User: The target is phosphoribosyl-ATP pyrophosphatase from Alphaproteobacteria.

Target sequence: MGKPATKPAPKPSKQQDDKKSDLQQELVLQRLYDTVQSRRGTDPSLSHSARLMARGRNKIAQKFGEEAVECLIEAVNGNRKELIGESADVLYHLIVMWVDAGVSPEDVWTELKRREGTSGIAEKAARPKEKLG

Starting nanobody, numbered sequentially: QVQLVETGGGLVQAGGSLRLSCATSGFTFSRYIEGWYRQAPGKERELVASIWLDGDTDYADSVKGRFTISRDNAKNTISLEMNSLKPDDTAVYYCNIGDMYWDPFGNWGQGTQVTVSS

In silico complex, binder last:
Amino acid sequence: MGKPATKPAPKPSKQQDDKKSDLQQELVLQRLYDTVQSRRGTDPSLSHSARLMARGRNKIAQKFGEEAVECLIEAVNGNRKELIGESADVLYHLIVMWVDAGVSPEDVWTELKRREGTSGIAEKAARPKEKLG
Amino acid sequence: QVQLVETGGGLVQAGGSLRLSCATSGFTFSRYIEGWYRQAPGKERELVASIWLDGDTDYADSVKGRFTISRDNAKNTISLEMNSLKPDDTAVYYCNIGDMYWDPFGNWGQGTQVTVSS
Repeated sequence: MGKPATKPAPKPSKQQDDKKSDLQQELVLQRLYDTVQSRRGTDPSLSHSARLMARGRNKIAQKFGEEAVECLIEAVNGNRKELIGESADVLYHLIVMWVDAGVSPEDVWTELKRREGTSGIAEKAARPKEKLG
Repeated sequence: QVQLVETGGGLVQAGGSLRLSCATSGFTFSRYIEGWYRQAPGKERELVASIWLDGDTDYADSVKGRFTISRDNAKNTISLEMNSLKPDDTAVYYCNIGDMYWDPFGNWGQGTQVTVSS
């Protein structure tokens, strides 16, 4: 038999949901950055981010390192749920380090995109035959 | 649901000591900070001491050297040992537990009154 009317659920709504989910995921990291930045220099008694930043750069770096080790441990042990939690801890402390240093997530994404373009340059360089003529 | 029960407050003369205790349970945070806060009449609630999941501690300047926060994991309690009390320490003391990243302070207990007479 030919094709039944195989029209599944409308594609636009599914594609829209996927695109919205991606945007909200990106927005979560930016919102976390904005939150931490808004607490820089505020009363340390009112938020943990303000307290951590008031303790200074060495303390921030210490906390990041501790969470990186915890994240590594959970990855090695195959503990998926715990790895998700430790990854969030790593991202939080990385963002605190960025705020303390005046780095934004956009700065980091821009660097990653620059490296992606460099990789594309390397890919172009891998087809040298064009010059043989 | 988070449950917080503060005990140990009372009336004490200046220079005296008190030990506050807080039983915590029912929380679901995987990353949390516990702390003691206080609120004097007409003032905003302020952080007095905090204890991090790894045992690191932090204190408001006004209590540094006089107060000690500690955690007993076997009993699921945190404590605040308060020494060299001053009339300015008079307040209702609250414990709290909250999420480390966003703003931890959603649920508060009844608190325990500490009154320091001169």

Every structure and binding outcome here is a computed prediction, not a measurement.

The first round makes I33T/Y59D in the binder. I33 in CDR1 rests against target H48, and Y59 in CDR2 has no stable contact. What happens?

Reply: The pair is predicted to be tolerated, ranking about level with the start, which remains the reference. T33 only grazes H48 and D59 makes no lasting contact, so neither position seems decisive here.

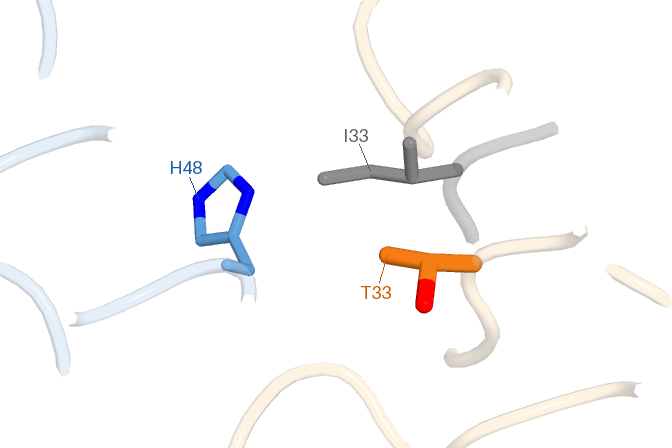
I33T beside target H48, with the old side chain gray, the new one orange and target residues blue. In every panel, a dashed line is a polar contact in that particular model; only those that persist from model to model count as bonds in the text.

User: What about R31I/Y101W? Binder R31 in CDR1 forms salt bridges with target E86 and D89. Y101 in CDR3 lies against target A88, D89 and Y92 and hydrogen-bonds to D89.

Reply: The modelled interface deteriorates, and the variant cannot be placed reliably. Isoleucine cannot pair with acids and tryptophan is bulkier than tyrosine, so either could be responsible.

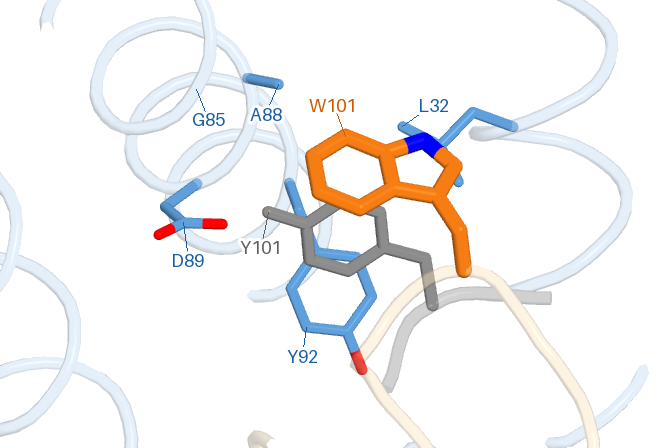
Y101W overlaid on the reference pose, with target L32, G85, A88, D89 and Y92.

User: Next is D54K/P104E. D54 in CDR2 pairs with target K63 but sits near E66, a like charge. P104 in CDR3 has no stable contact.

Reply: This is predicted to improve binding and becomes the reference. The pose shifts, and K54 forms salt bridges with target E67, E70, E86 and D89, while binder D103 gains one with target R39. E104 makes no lasting contact, so a positive charge among those acids is the likelier cause.

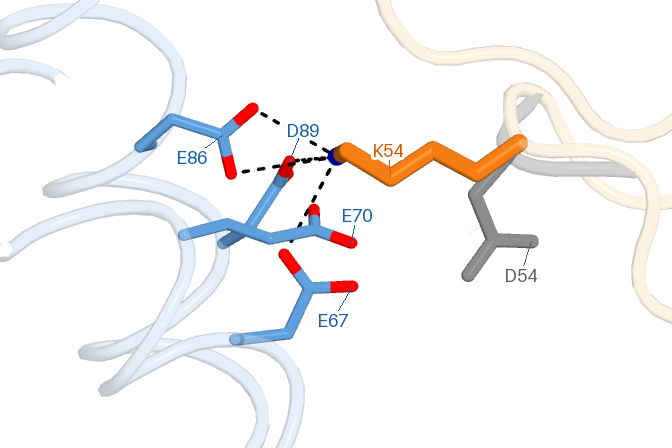
D54K among target E67, E70, E86 and D89, with the old binder overlaid on the new pose.

User: And W102V/D103Q in CDR3? W102 lies against target V28, R31, L32 and T35. D103 pairs with target R39 and hydrogen-bonds to S47 and the H48 backbone.

Reply: It ranks far lower, with no dependable pose. Valine offers much less nonpolar surface and glutamine has no charge for R39, so both losses may matter.

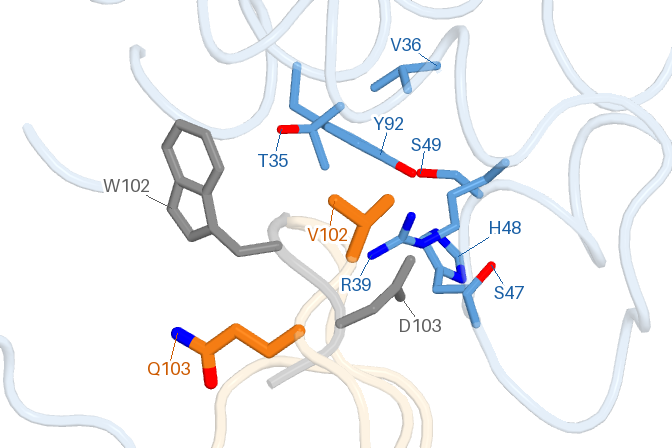
W102V/D103Q near target T35, R39, S47 and H48.

User: How does W52Y/Y101D fare? W52 in CDR2 touches target H48 and K63, and Y101 still meets target A88, D89 and Y92.

Reply: It is predicted to be very damaging, and its placement is uncertain. Aspartate would remove an aromatic ring and put a negative charge beside D89, a plausible cause, though W52Y may contribute.

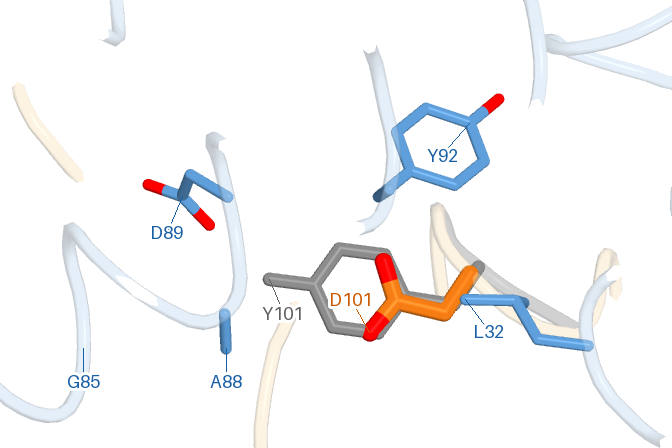
Y101D with target A88, D89 and Y92.

User: What does W102H/D103Q do, replacing the tryptophan against target L32 and the aspartate paired with target R39?

Reply: The modelled interface deteriorates sharply, leaving no trustworthy pose. Histidine keeps a ring but is smaller and more polar. Since this and the valine variant share D103Q, the effect of position 102 cannot be separated out.

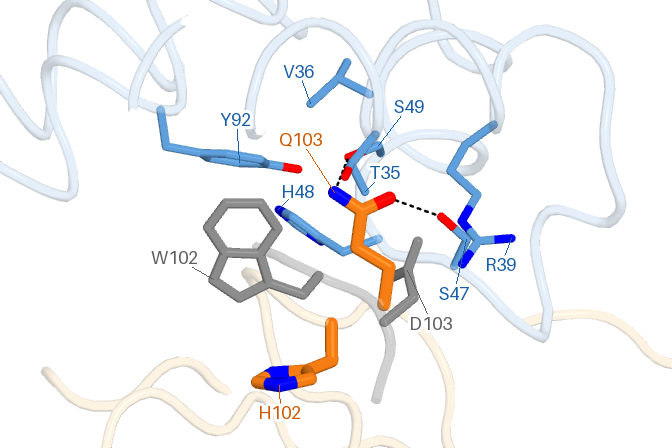
W102H/D103Q near target T35, R39, S47 and H48.

User: Now D58N/Y101L. D58 in CDR2 forms salt bridges with target R51 and R55, and Y101 hydrogen-bonds to target D89.

Reply: The variant ranks lower, and its pose moves. N58 merely touches R51, and L101 retains only Y92. Polar anchoring is lost at both positions, which probably explains the drop.

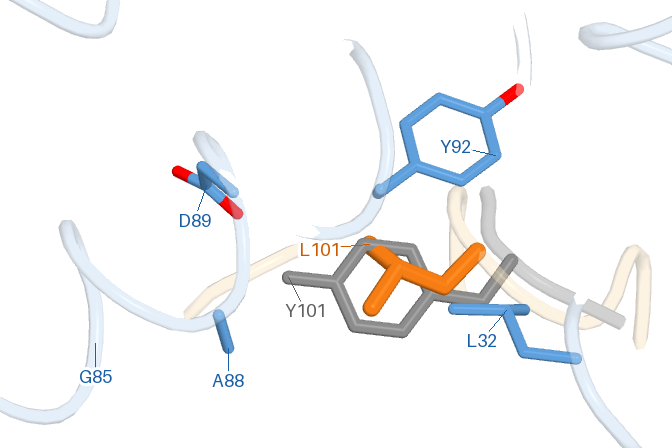
Y101L with target A88, D89 and Y92.

User: What follows from K54S/D56Y? K54 sits among the target acids around E70, and D56 in CDR2 pairs with target K63, close to E66.

Reply: These mutations are predicted to impair binding severely, and no reliable pose emerges. Neither new side chain is charged, so CDR2 presumably loses its match to both the acids and K63.

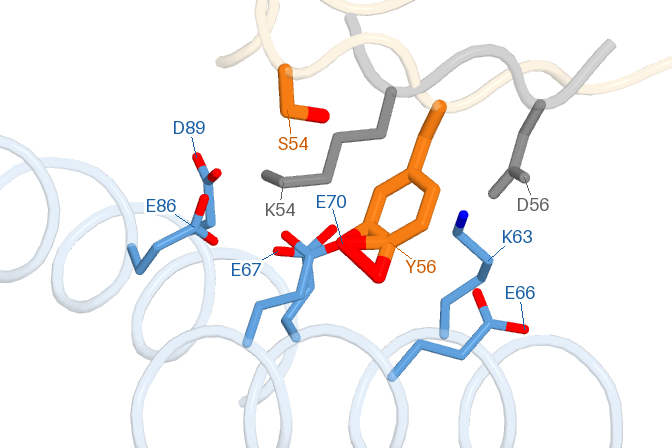
K54S/D56Y near target K63, E66, E67, E70, E86 and D89.

User: Then I33L/W52E? Both old residues touch target H48, and W52 also lies against target K63.

Reply: The modelled interface improves, making this the reference. L33 keeps the H48 contact, while E52 forms a salt bridge with K63 despite the nearby negative charge of target E67. That ion pair is the likely gain, although it is not isolated.

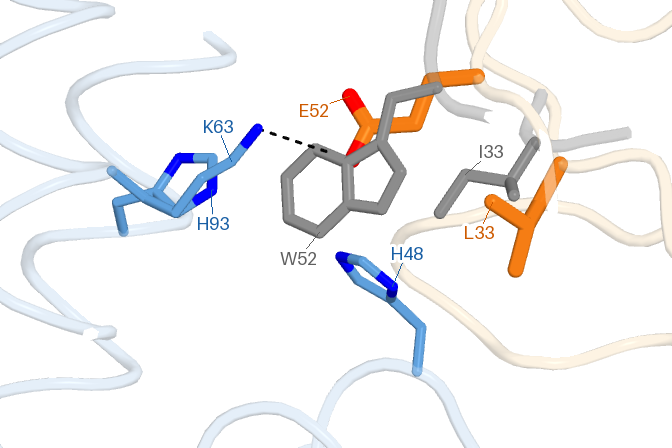
I33L/W52E with target H48, K63 and H93.

User: What of K54H/M100V? K54 pairs with target E67, E70, E86 and D89, and M100 in CDR3 touches target H48.

Reply: The pair is predicted to be damaging. V100 still meets H48, but H54 has just a hydrogen bond to E67 and a contact with E70. A shorter, mostly neutral histidine probably cannot replace lysine's salt bridges.

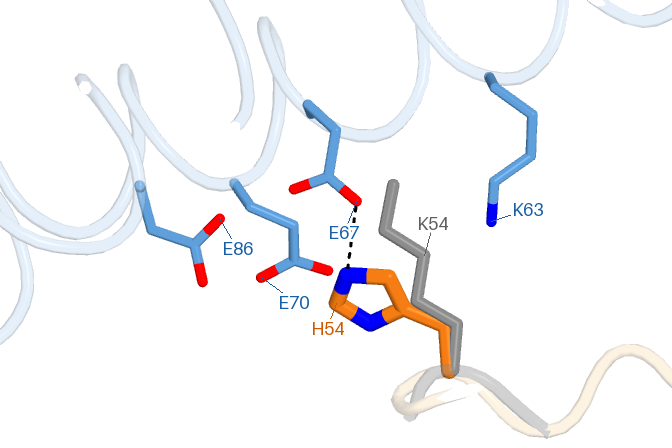
K54H near target K63, E67, E70 and E86, with the old binder overlaid on the new pose.

User: And E52F/K54D, where E52 pairs with target K63 and K54 with the acidic cluster?

Reply: This ranks much lower. F52 leans on target H48, and D54 turns to K63, near the like-charged E66. With the acidic cluster abandoned by position 54, the replacement salt bridge appears to be poor compensation.

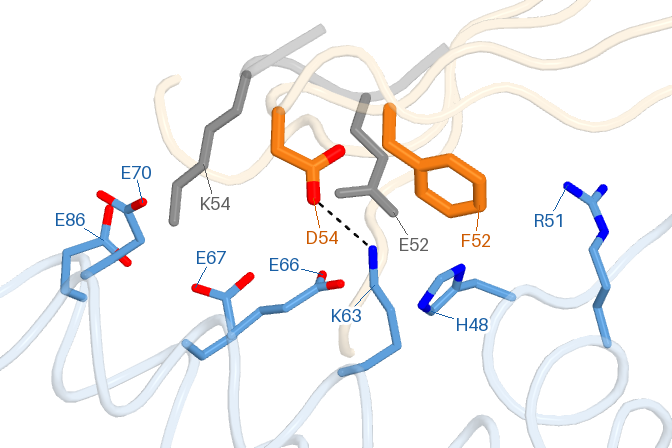
E52F/K54D with target H48, K63, E66 and neighboring acids.

User: G98S/D99N changes CDR3 residues with no stable target contact. Does it matter?

Reply: It is predicted to be advantageous and is carried forward as the reference. Neither new residue holds a target contact. Elsewhere, binder W102 gains one with target V28 and binder L33 loses H48. The contacts do not explain the result, though an effect on loop shape or charge is possible.

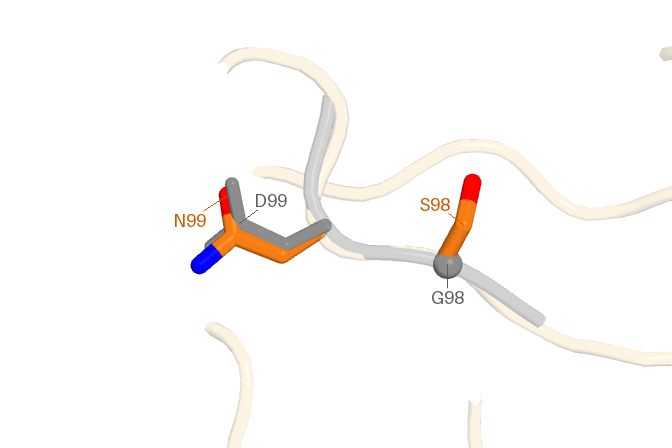
G98S/D99N, with no target residue close enough to draw.

User: How about S50T/Y101G? S50 in CDR2 only brushes target R51, while Y101 touches target Y92 and hydrogen-bonds to D89.

Reply: The modelled interface deteriorates. T50 brushes R51 as before, but G101 has only glancing contacts, including target L32 and Y92. Losing the ring and its hydrogen bond is the likelier cost.

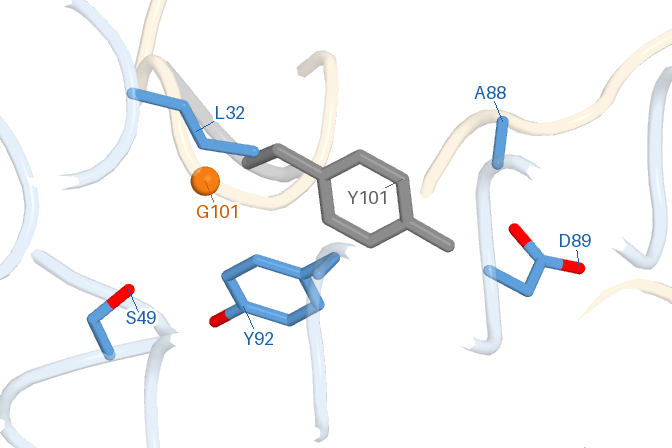
Y101G with target L32, S49, A88, D89 and Y92.

User: Next comes L33T/E52F. L33 now just grazes target R51, and E52 pairs with target K63.

Reply: A large loss of binding is predicted. T33 has no stable contact, and F52 rests on target H48 without the salt bridge. Since threonine at 33 is tolerated in the first round, suspicion falls mainly on losing the charge at 52.

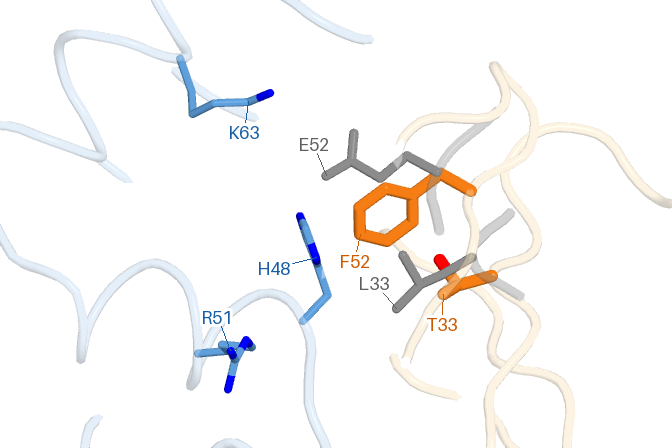
L33T/E52F near target H48, R51 and K63.

User: What happens with Y101F/D103S? Y101 hydrogen-bonds to target D89, and D103 pairs with target R39 while contacting S47 and H48.

Reply: The design ranks far lower. F101 lies against target A88, D89 and Y92 but lacks the hydrogen bond. S103 keeps S47 and H48, yet offers R39 only a hydrogen bond. With so much contact preserved, the missing hydroxyl, the missing charge or both seem important.

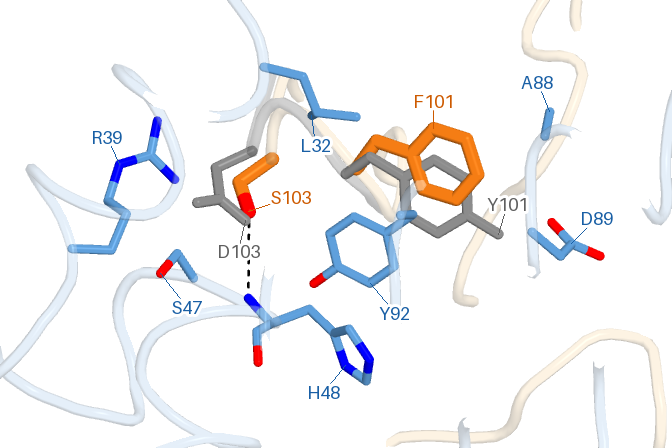
Y101F/D103S with target R39, S47, H48, D89 and Y92.

User: And L33I/M100Y? L33 skims target R51, and M100 touches target H48.

Reply: The modelled interface improves, and this becomes the reference. The restored I33 meets H48 again. Y100 lies against target H48, Y92 and H93, hydrogen-bonding to H93 and, through its backbone, to H48. A polar aromatic side chain plausibly suits this group of rings, though I33 may help too.

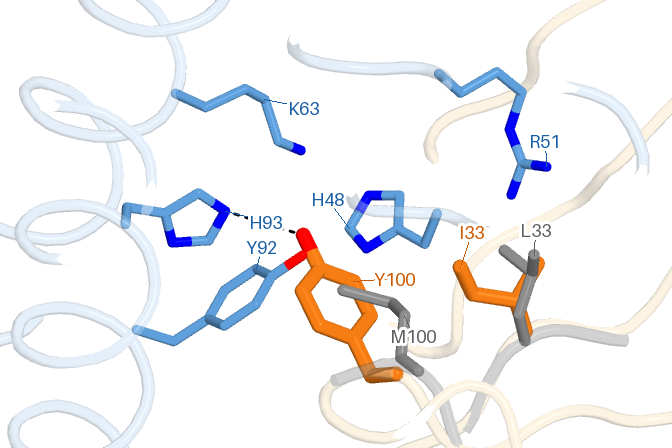
L33I/M100Y with target H48, R51, Y92 and H93.

User: What about R31E/Y100F? Binder R31 now pairs with target E67 and D89, and Y100 hydrogen-bonds to target H48 and H93.

Reply: This is predicted to impair binding. E31 has no lasting contact, as might be expected of an acid facing acids. F100 keeps H48 and Y92 but loses H93 and the hydrogen bonds. Either mutation could account for the decline.

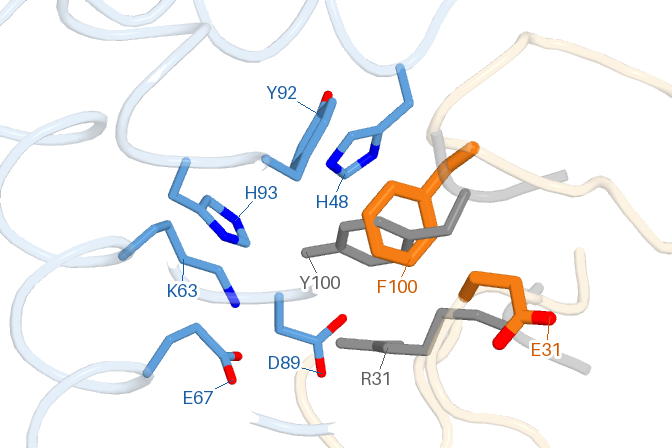
R31E/Y100F near target H48, E67, D89, Y92 and H93.

User: And D56K/Y101W? D56 pairs with target K63 near E66, while Y101 touches target A88 and Y92 and hydrogen-bonds to D89.

Reply: The prediction is that these are highly damaging. K56 pairs with E66 but faces the like-charged K63. W101 keeps the tyrosine's partners, including a hydrogen bond to D89, while binder R31 loses target E67. Repulsion at K63 or the larger ring may be responsible.

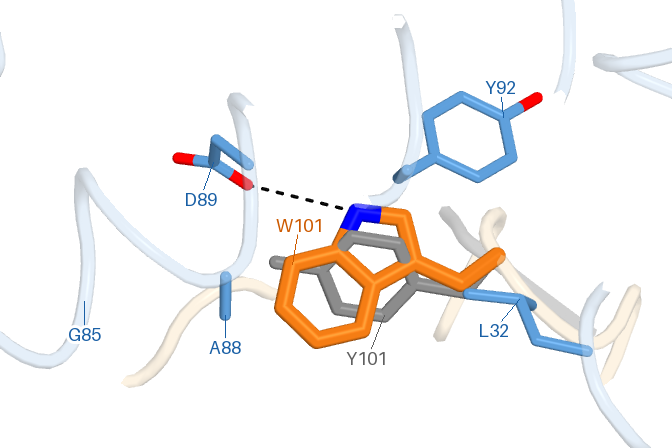
Y101W with target L32, G85, A88, D89 and Y92.

User: Which design is best overall, and what does this target want?

Reply: The best carries W52E/D54K/G98S/D99N/M100Y/P104E. It ranks far higher than the start, with a confidently predicted interface.

Final sequence: QVQLVETGGGLVQAGGSLRLSCATSGFTFSRYIEGWYRQAPGKERELVASIELKGDTDYADSVKGRFTISRDNAKNTISLEMNSLKPDDTAVYYCNISNYYWDEFGNWGQGTQVTVSS

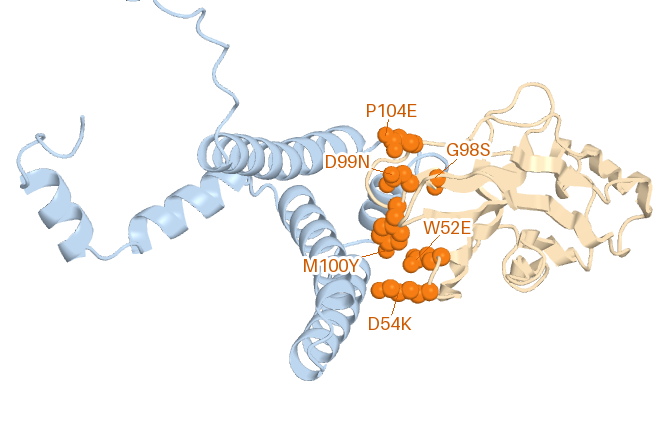
The final complex, with the target pale blue, the binder pale orange and side chains that differ from the start as orange spheres.

The predictions favor charges matched to each patch of the target. Binder R31 and K54 supply long, positive side chains for the acids around target E67 and D89. Acidic E52 and D56 meet target K63, D58 meets R55, and D103 meets R39.

In CDR3, they favor tyrosines that both make close contact and hydrogen-bond: Y100 at target H48 and H93, and Y101 at target D89 and Y92. W102 provides a large nonpolar surface for target V28, L32 and T35. Binder I33, L47 and F105 add contacts around target S45, L46 and H48.

Because the mutations come in pairs, individual effects remain inferences. Still, the predictions argue against neutralizing or reversing those matched charges, shrinking W102, or replacing either tyrosine, even with another aromatic residue.